Researcher: The target is a response regulator transcription factor from Actinomycetes, possibly just one domain of it.

Target sequence: MTADVQVWIVDDRPAFRRVAAAMISVSAGFTVAGEAASGEDAVELIRTRFGDETGLILMDINMPGIGGIEATRRIRDRHPELAVVLMSTYDTSDLPEEVSQCGAAGYVHKEALTPQLLTRLWRDLSPPTAPFRFRTPPL

Starting antibody Fv, numbered sequentially along each chain: VH: EVQLQESGAELVRPGTSVKMSCKAAGYSFLIKIFGWVKQRPGHGLEWIGDIIPQFGETNYNEKFKGKATLTADTSSSTAYMQLSSLTSEDSALYYCARLFFLFMINLMYWGQGTLVTVSA VL: DIVMTQSPASLSASVGETVTITCRASENVQNSATWYQQKQGKSPQLLVYNTTELMEGVPSRFSGSGSGTQFSLKINSLQPEDFGSYYCQHNSSSSLTFGTGTKLEIK

Co-folded model of the target and the binder:
């Protein structure tokens, strides 16, 4: 049996982290590896806790402090093998250019984050070093 | 917009149970989070809990554990709340509402409420 | 659980006045304060989320402010349609506790 994909959830809202963790828990092949409430905490968590496992970070864009885009840059700079997918409530047609330019592998709209989307997202992610390549369809 | 259809008013006896429903109209690929709120005169709004039918996840206000049971039927986009061991304290207007991440997990759409009257 | 305490419990004011309703959280809730308006006989309606963000269609005479444990809803130049009850709420934990409520009545 293949090892589960380890998922880190980064979002400043505990209620969202609860929902995301519940979604991952019912998704075959995925396990919650950890949570962070800020970009700064996510950078530190990954620096100290990430090993050789297959990993995915779900990273909220809109957080106080450095935020998700800068956190993605820092994590990807040190861990080019680790896939980061940005999250927000932005319409995908209105995404800032920085979303596709910070090293993230993709973007998901938070309202659309389901086990089916997670499975498709992971399937569509090429090797983690590939450019931005997944986006939730417009709502 | 999605509309919420709550079941009708209930007149019930103490010590019994009542089950009410809340149906989201239309189909959506979005996560559906149904929240439940109690309102009695003089007590304001009390959050009871929420359910995510697509994940089978429930979350309760501790005050309502053992009193309220939240269930759902994902295929019909319907959430249910059962209240058990009814007393006069359970006489209230019960709202169903939808929570959305776009609005930072707040109760954006509200039903019209289900009036429950517990009377001997 | 985080307790949200509103003040005042009731408030009488005239059309054209400016009023402020406050909400105190028992713990730091960051910028997660939410305000609802409930007119007599109607369901509550979301007015303000994330402390300062007005819902579409809410008049600019409404404003939310605060952070941490202290939050306010200010209504400039009250209109007849503004009278009713107001509730704050936080969403910084899994418990979505409402404030105790403020009834705004015509003087």

Modeller: All structures here are computed, and any gain, loss or preservation of binding is a prediction rather than a measurement.

Researcher: The first step pairs VH Phe55Ile with VH Met104Arg. What happens?

Modeller: The pair is predicted to impair binding. VH Phe55, in CDR-H2, lies against the target's Ala22, Met23 and Pro115, while VH Met104, in CDR-H3, only grazes its Arg13. The variant has no reliable pose. Branched isoleucine might fit poorly, or the new arginine might repel Arg13, but the two effects cannot be separated.

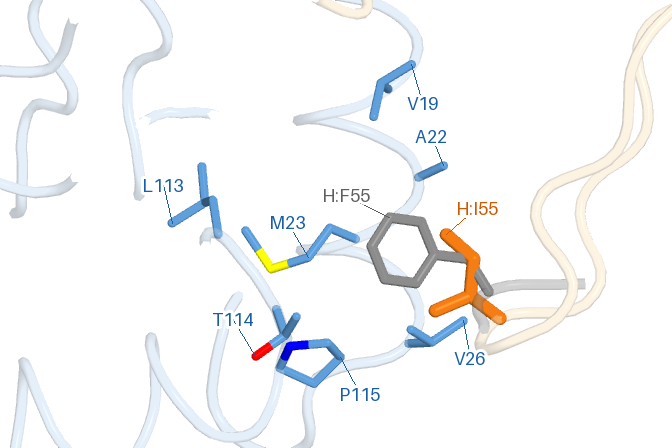
VH Phe55Ile overlaid on the earlier pose near target Ala22, Met23 and Pro115, with the old side chain gray, the new one orange and target residues blue. Each close-up shows one of several predicted models, with close polar atoms joined by dashes; a bond that most other predictions lack is treated as absent in the text.

Researcher: What about VH Phe29Lys with VH Phe101Trp?

Modeller: The modelled interaction gets weaker. VH Phe29, in CDR-H1, scarcely reaches the target's Thr114. VH Phe101, in CDR-H3, nestles against target Phe16, Val19, Lys110 and Glu111, and its backbone hydrogen-bonds to Glu111. The variant cannot be placed with confidence. Tryptophan may be too large for that site, or lysine may unsettle CDR-H1.

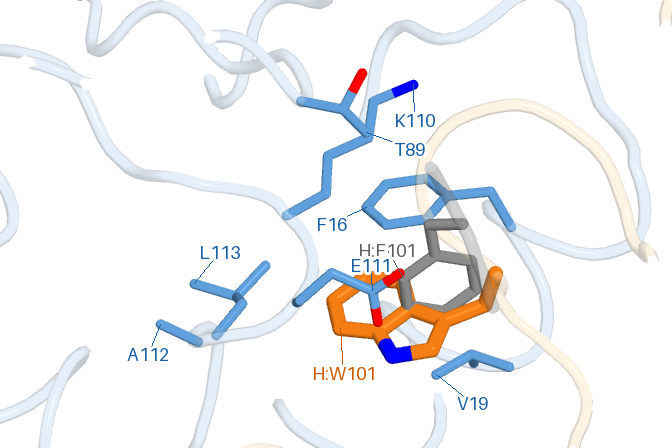
VH Phe101Trp overlaid on the earlier pose, among target Phe16, Val19, Lys110 and Glu111.

Researcher: And VH Phe55Tyr together with VH Phe100Tyr?

Modeller: That design is predicted to bind more weakly. Each ring gains a hydroxyl, one at the target's nonpolar Ala22, Met23 and Pro115 patch, the other in CDR-H3, where VH Phe100 rests on target Glu111. Burying a hydroxyl without a partner could be costly, but no dependable pose shows whether that happens.

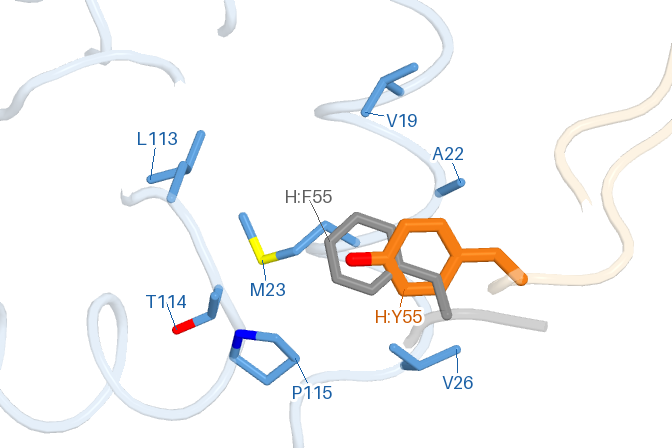
VH Phe55Tyr beside target Ala22, Met23 and Pro115.

Researcher: How does VH Leu102Phe do alone?

Modeller: It is predicted to weaken binding. This CDR-H3 leucine touches the target's Thr89 and makes a backbone hydrogen bond to its Glu111. A rigid, larger ring might displace that backbone, though the variant's pose is too uncertain to tell.

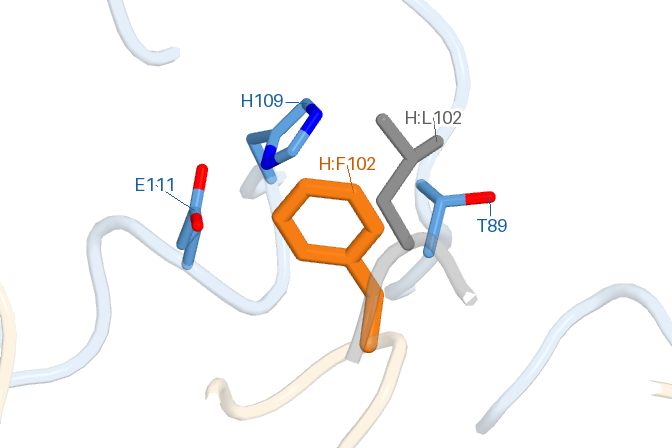
VH Leu102Phe near target Thr89, His109 and Glu111.

Researcher: Moving to the light chain, what does VL Asn50Lys do?

Modeller: The modelled interaction weakens. VL Asn50, in CDR-L2, hydrogen-bonds to the target's Arg13. Lysine cannot accept that bond and brings a like charge, a plausible explanation, although no trustworthy pose emerges. The starting design is still the running best.

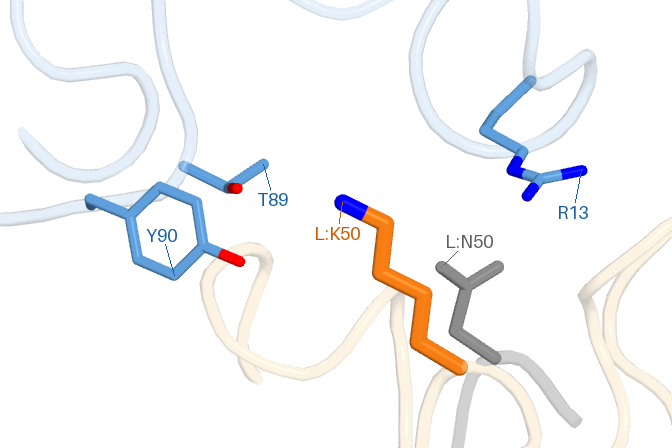
VL Asn50Lys near target Arg13, Thr89 and Tyr90.

Researcher: What comes of VL Ser32Met?

Modeller: It is predicted to bind much more tightly and becomes the running best. The short CDR-L1 serine hardly reaches the target's Arg13, whereas methionine packs against it. Arginine has a hydrocarbon stem and a flat head, and a long, flexible, uncharged side chain probably covers them well. The gain comes even though VH Phe100 loosens its contact with target Glu111.

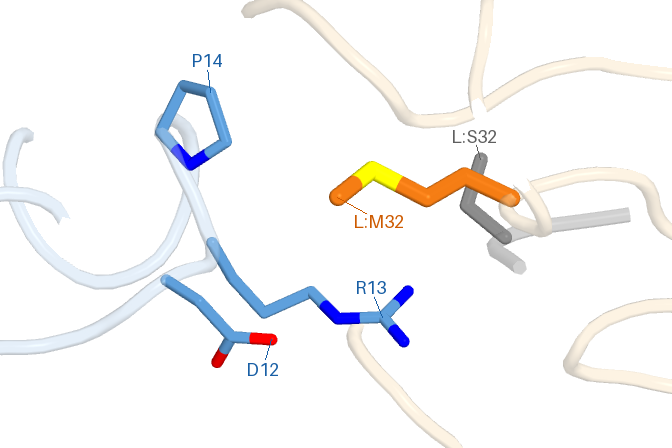
VL Ser32Met beside target Asp12, Arg13 and Pro14.

Researcher: On that background, what about VH Phe100Tyr with VH Ile105Thr?

Modeller: Together they are predicted to impair binding, so neither is kept. Either ring at VH position 100 only brushes the target's Glu111. In CDR-H3, VH Ile105 covers target Ala15 and Phe16, but threonine reaches only Ala15. Elsewhere, VH Ile31 loses its packing and backbone hydrogen bond with Glu111 and moves onto target Val19, which VH Phe55 leaves, while VH Leu102 gains packing on Glu111. Lost nonpolar cover may matter, but neither substitution is isolated.

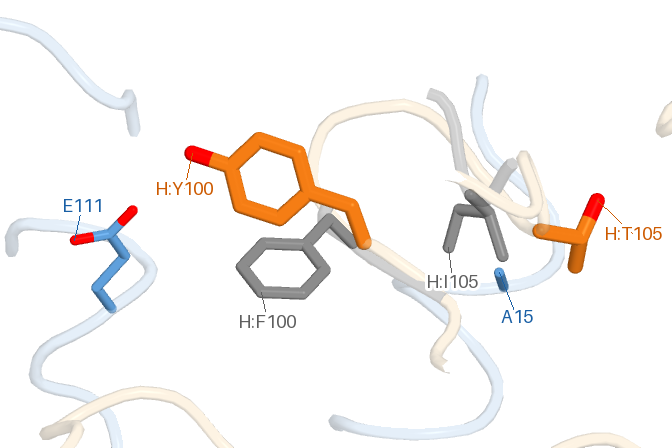
VH Ile105Thr and VH Phe100Tyr near target Ala15 and Glu111, with the old binder overlaid on the new pose.

Researcher: Next comes VH Phe55Leu with VL Ser94Val.

Modeller: The modelled interaction gets stronger, and both enter the running best. Leucine retains the contacts with the target's Ala22, Met23 and Pro115, giving up Val19, so that patch apparently does not need a ring. In CDR-L3, valine trades serine's hydrogen bond to target Arg18 for packing against it. VH Leu30 and VH Ile31 leave target Glu111, the latter losing its backbone hydrogen bond and settling on target Thr114. Either substitution could be responsible for the gain.

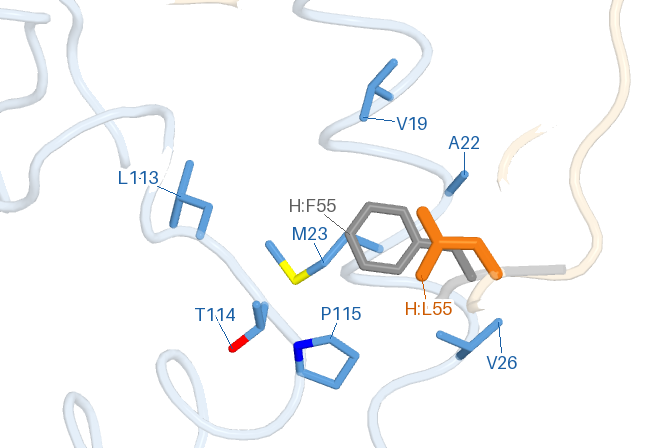
VH Phe55Leu beside target Val19, Ala22, Met23 and Pro115.

Researcher: How does VH Leu30Tyr compare?

Modeller: It is predicted to bind more weakly. This CDR-H1 leucine sits on the target's Ala112, while tyrosine reaches Thr114 and Pro115 instead. VH Ile31 then loses Thr114 and VH Leu55 loses Pro115, so the ring seems to take over its neighbours' contacts rather than add to them.

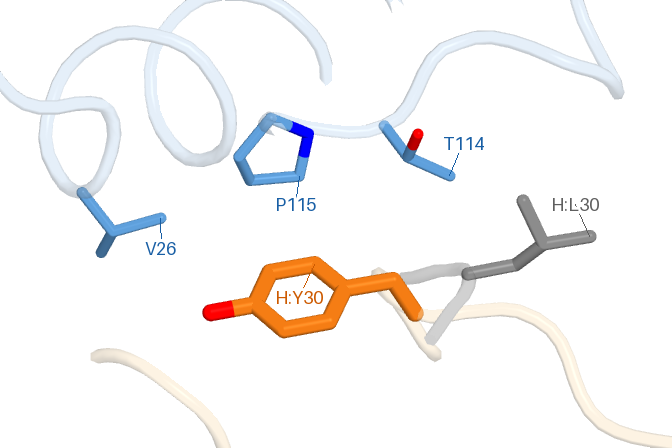
VH Leu30Tyr near target Val26, Thr114 and Pro115, with the old binder overlaid on the new pose.

Researcher: What does VH Glu57Asn change?

Modeller: Predicted binding stays about the same, and the running best keeps glutamate. In CDR-H2, its salt bridge to the target's Arg18 becomes a hydrogen bond, and contact with target Ala22 persists. A neutral polar partner appears sufficient here.

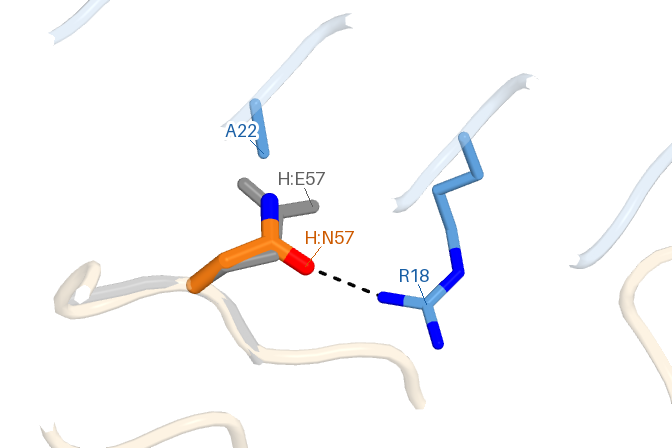
VH Glu57Asn beside target Arg18 and Ala22.

Researcher: And VH Glu57Asn combined with VH Ile31Thr?

Modeller: The modelled interaction gets much weaker. In the running best, VH Ile31 in CDR-H1 lies against the target's Met23 and Thr114, and VH Glu57 pairs with its Arg18. The variant has no credible pose. Since the asparagine alone changes little, the smaller, more polar threonine is the likelier cause, though the two could act together.

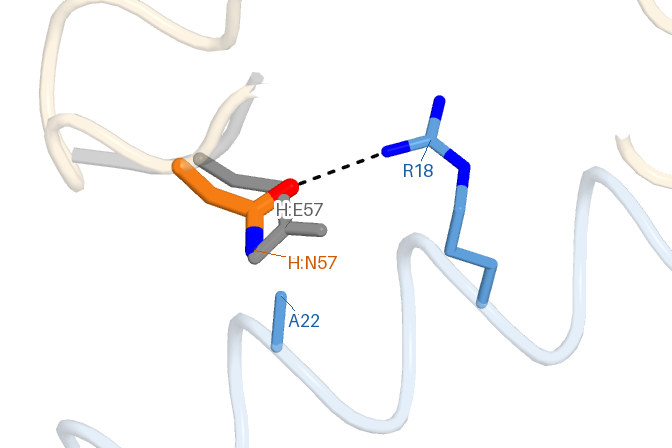
VH Glu57Asn, one of the two substitutions, near target Arg18 and Ala22.

Researcher: What about VL Ser92Ala?

Modeller: It is predicted to improve binding and is carried into the running best. Serine and alanine at this CDR-L3 position both just skim the target's Pro14, so the contacts do not explain the gain.

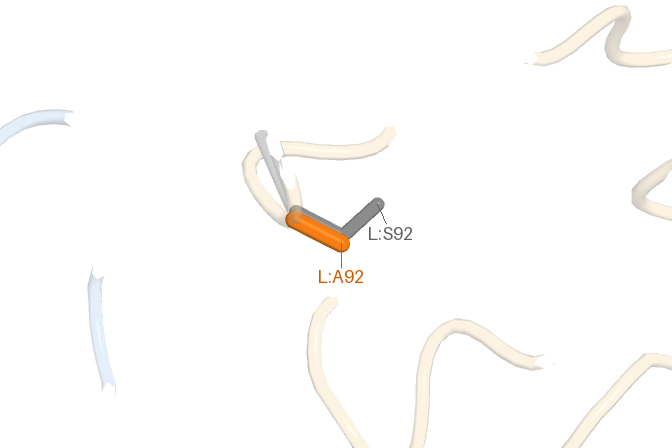
VL Ser92Ala, with no target residue close enough to be drawn.

Researcher: How does VL Val94Glu fare?

Modeller: It is predicted to weaken binding. Valine contacts the target's Pro14 and Arg18. Glutamate keeps only the packing on Arg18 and forms no salt bridge, while VH Ile33 loses target Val19. This spot seems to suit a compact nonpolar group better than a charge, despite the nearby arginine.

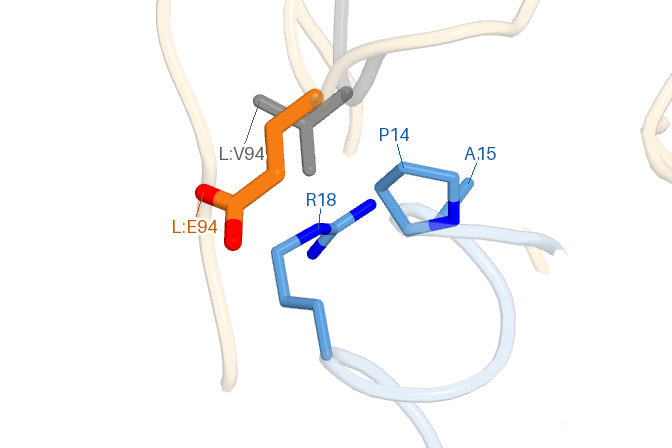
VL Val94Glu beside target Pro14, Ala15 and Arg18.

Researcher: What happens with VH Leu30Phe and VH Phe101Tyr?

Modeller: That design is predicted to bind far more weakly. VH Leu30 now only skirts the target's Glu111, Ala112, Thr114 and Leu139, while VH Phe101 still occupies its site among target Phe16, Val19, Lys110 and Glu111. No convincing pose is found. Both positions gain bulk, so crowding at either is possible.

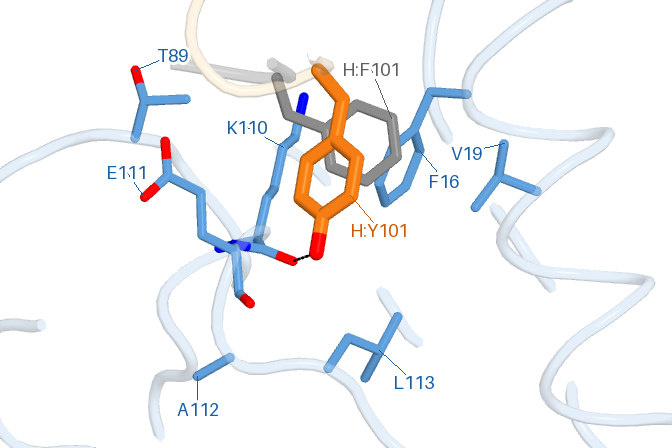
VH Phe101Tyr among target Phe16, Val19, Lys110 and Glu111.

Researcher: And VH Lys32Asp with VH Phe100Ser?

Modeller: The modelled interaction is weaker, and the running best stands. Neither lysine nor aspartate at that CDR-H1 position makes lasting contact with the target. Serine replaces the ring's packing on target Glu111 with a hydrogen bond. That may be a poor trade, though the charge reversal could also act indirectly.

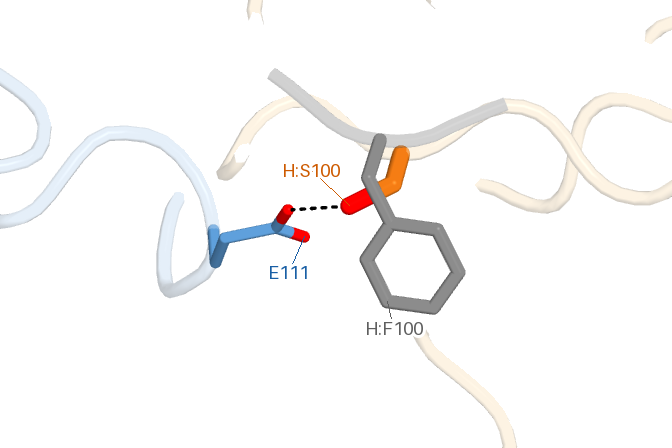
VH Phe100Ser beside target Glu111.

Researcher: Which design is best overall?

Modeller: The one carrying VH Phe55Leu, VL Ser32Met, VL Ser92Ala and VL Ser94Val. It is predicted to bind much more tightly than the start, with moderate confidence in the modelled interface.

Final sequence: VH: EVQLQESGAELVRPGTSVKMSCKAAGYSFLIKIFGWVKQRPGHGLEWIGDIIPQLGETNYNEKFKGKATLTADTSSSTAYMQLSSLTSEDSALYYCARLFFLFMINLMYWGQGTLVTVSA VL: DIVMTQSPASLSASVGETVTITCRASENVQNMATWYQQKQGKSPQLLVYNTTELMEGVPSRFSGSGSGTQFSLKINSLQPEDFGSYYCQHNASVSLTFGTGTKLEIK

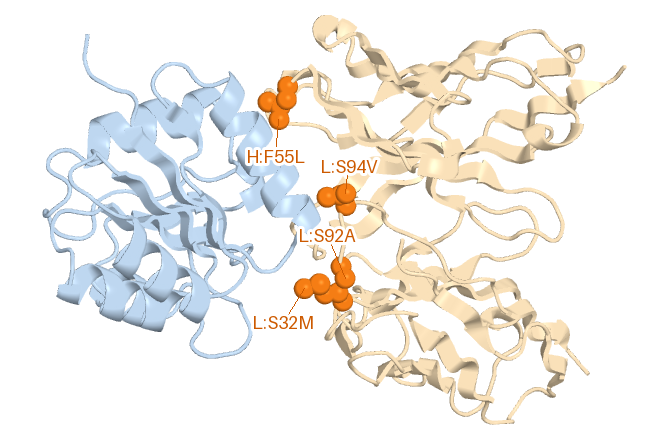
The final complex, with the target pale blue, the binder pale orange and side chains that differ from the start as orange spheres.

Researcher: So what does this target want from a binder?

Modeller: The predictions favor a nonpolar core. VH Phe101 and VH Ile105 cover the target's Ala15, Phe16 and Val19 between them, with VH Ile33 and VH Ile52 also on Val19. VH Leu55 meets target Ala22, Met23 and Pro115, and VH Ile31 meets Thr114. Target Glu111 is held by the backbones of VH Phe101 and VH Leu102, with the VH Phe100 ring against it.

At the target's arginines, they favor packing alongside polar partners. Arg13 takes hydrogen bonds from VL Asn50 and VL Asn91, and packing from VH Met104 and VL Met32, the largest single-substitution gain. Arg18 pairs with VH Asp50 and VH Glu57, where asparagine serves about equally, and lies against VH Asn59 and VL Val94. Alanine is preferred to serine at VL position 92, for unclear reasons.

The predictions disfavor positive charge near target Arg13, glutamate at VL position 94, and aromatic rings at VH positions 30 and 102. Larger rings at VH position 101 and more polar residues at VH positions 31, 55, 100 and 105 also look unfavorable, though that evidence comes only from paired substitutions.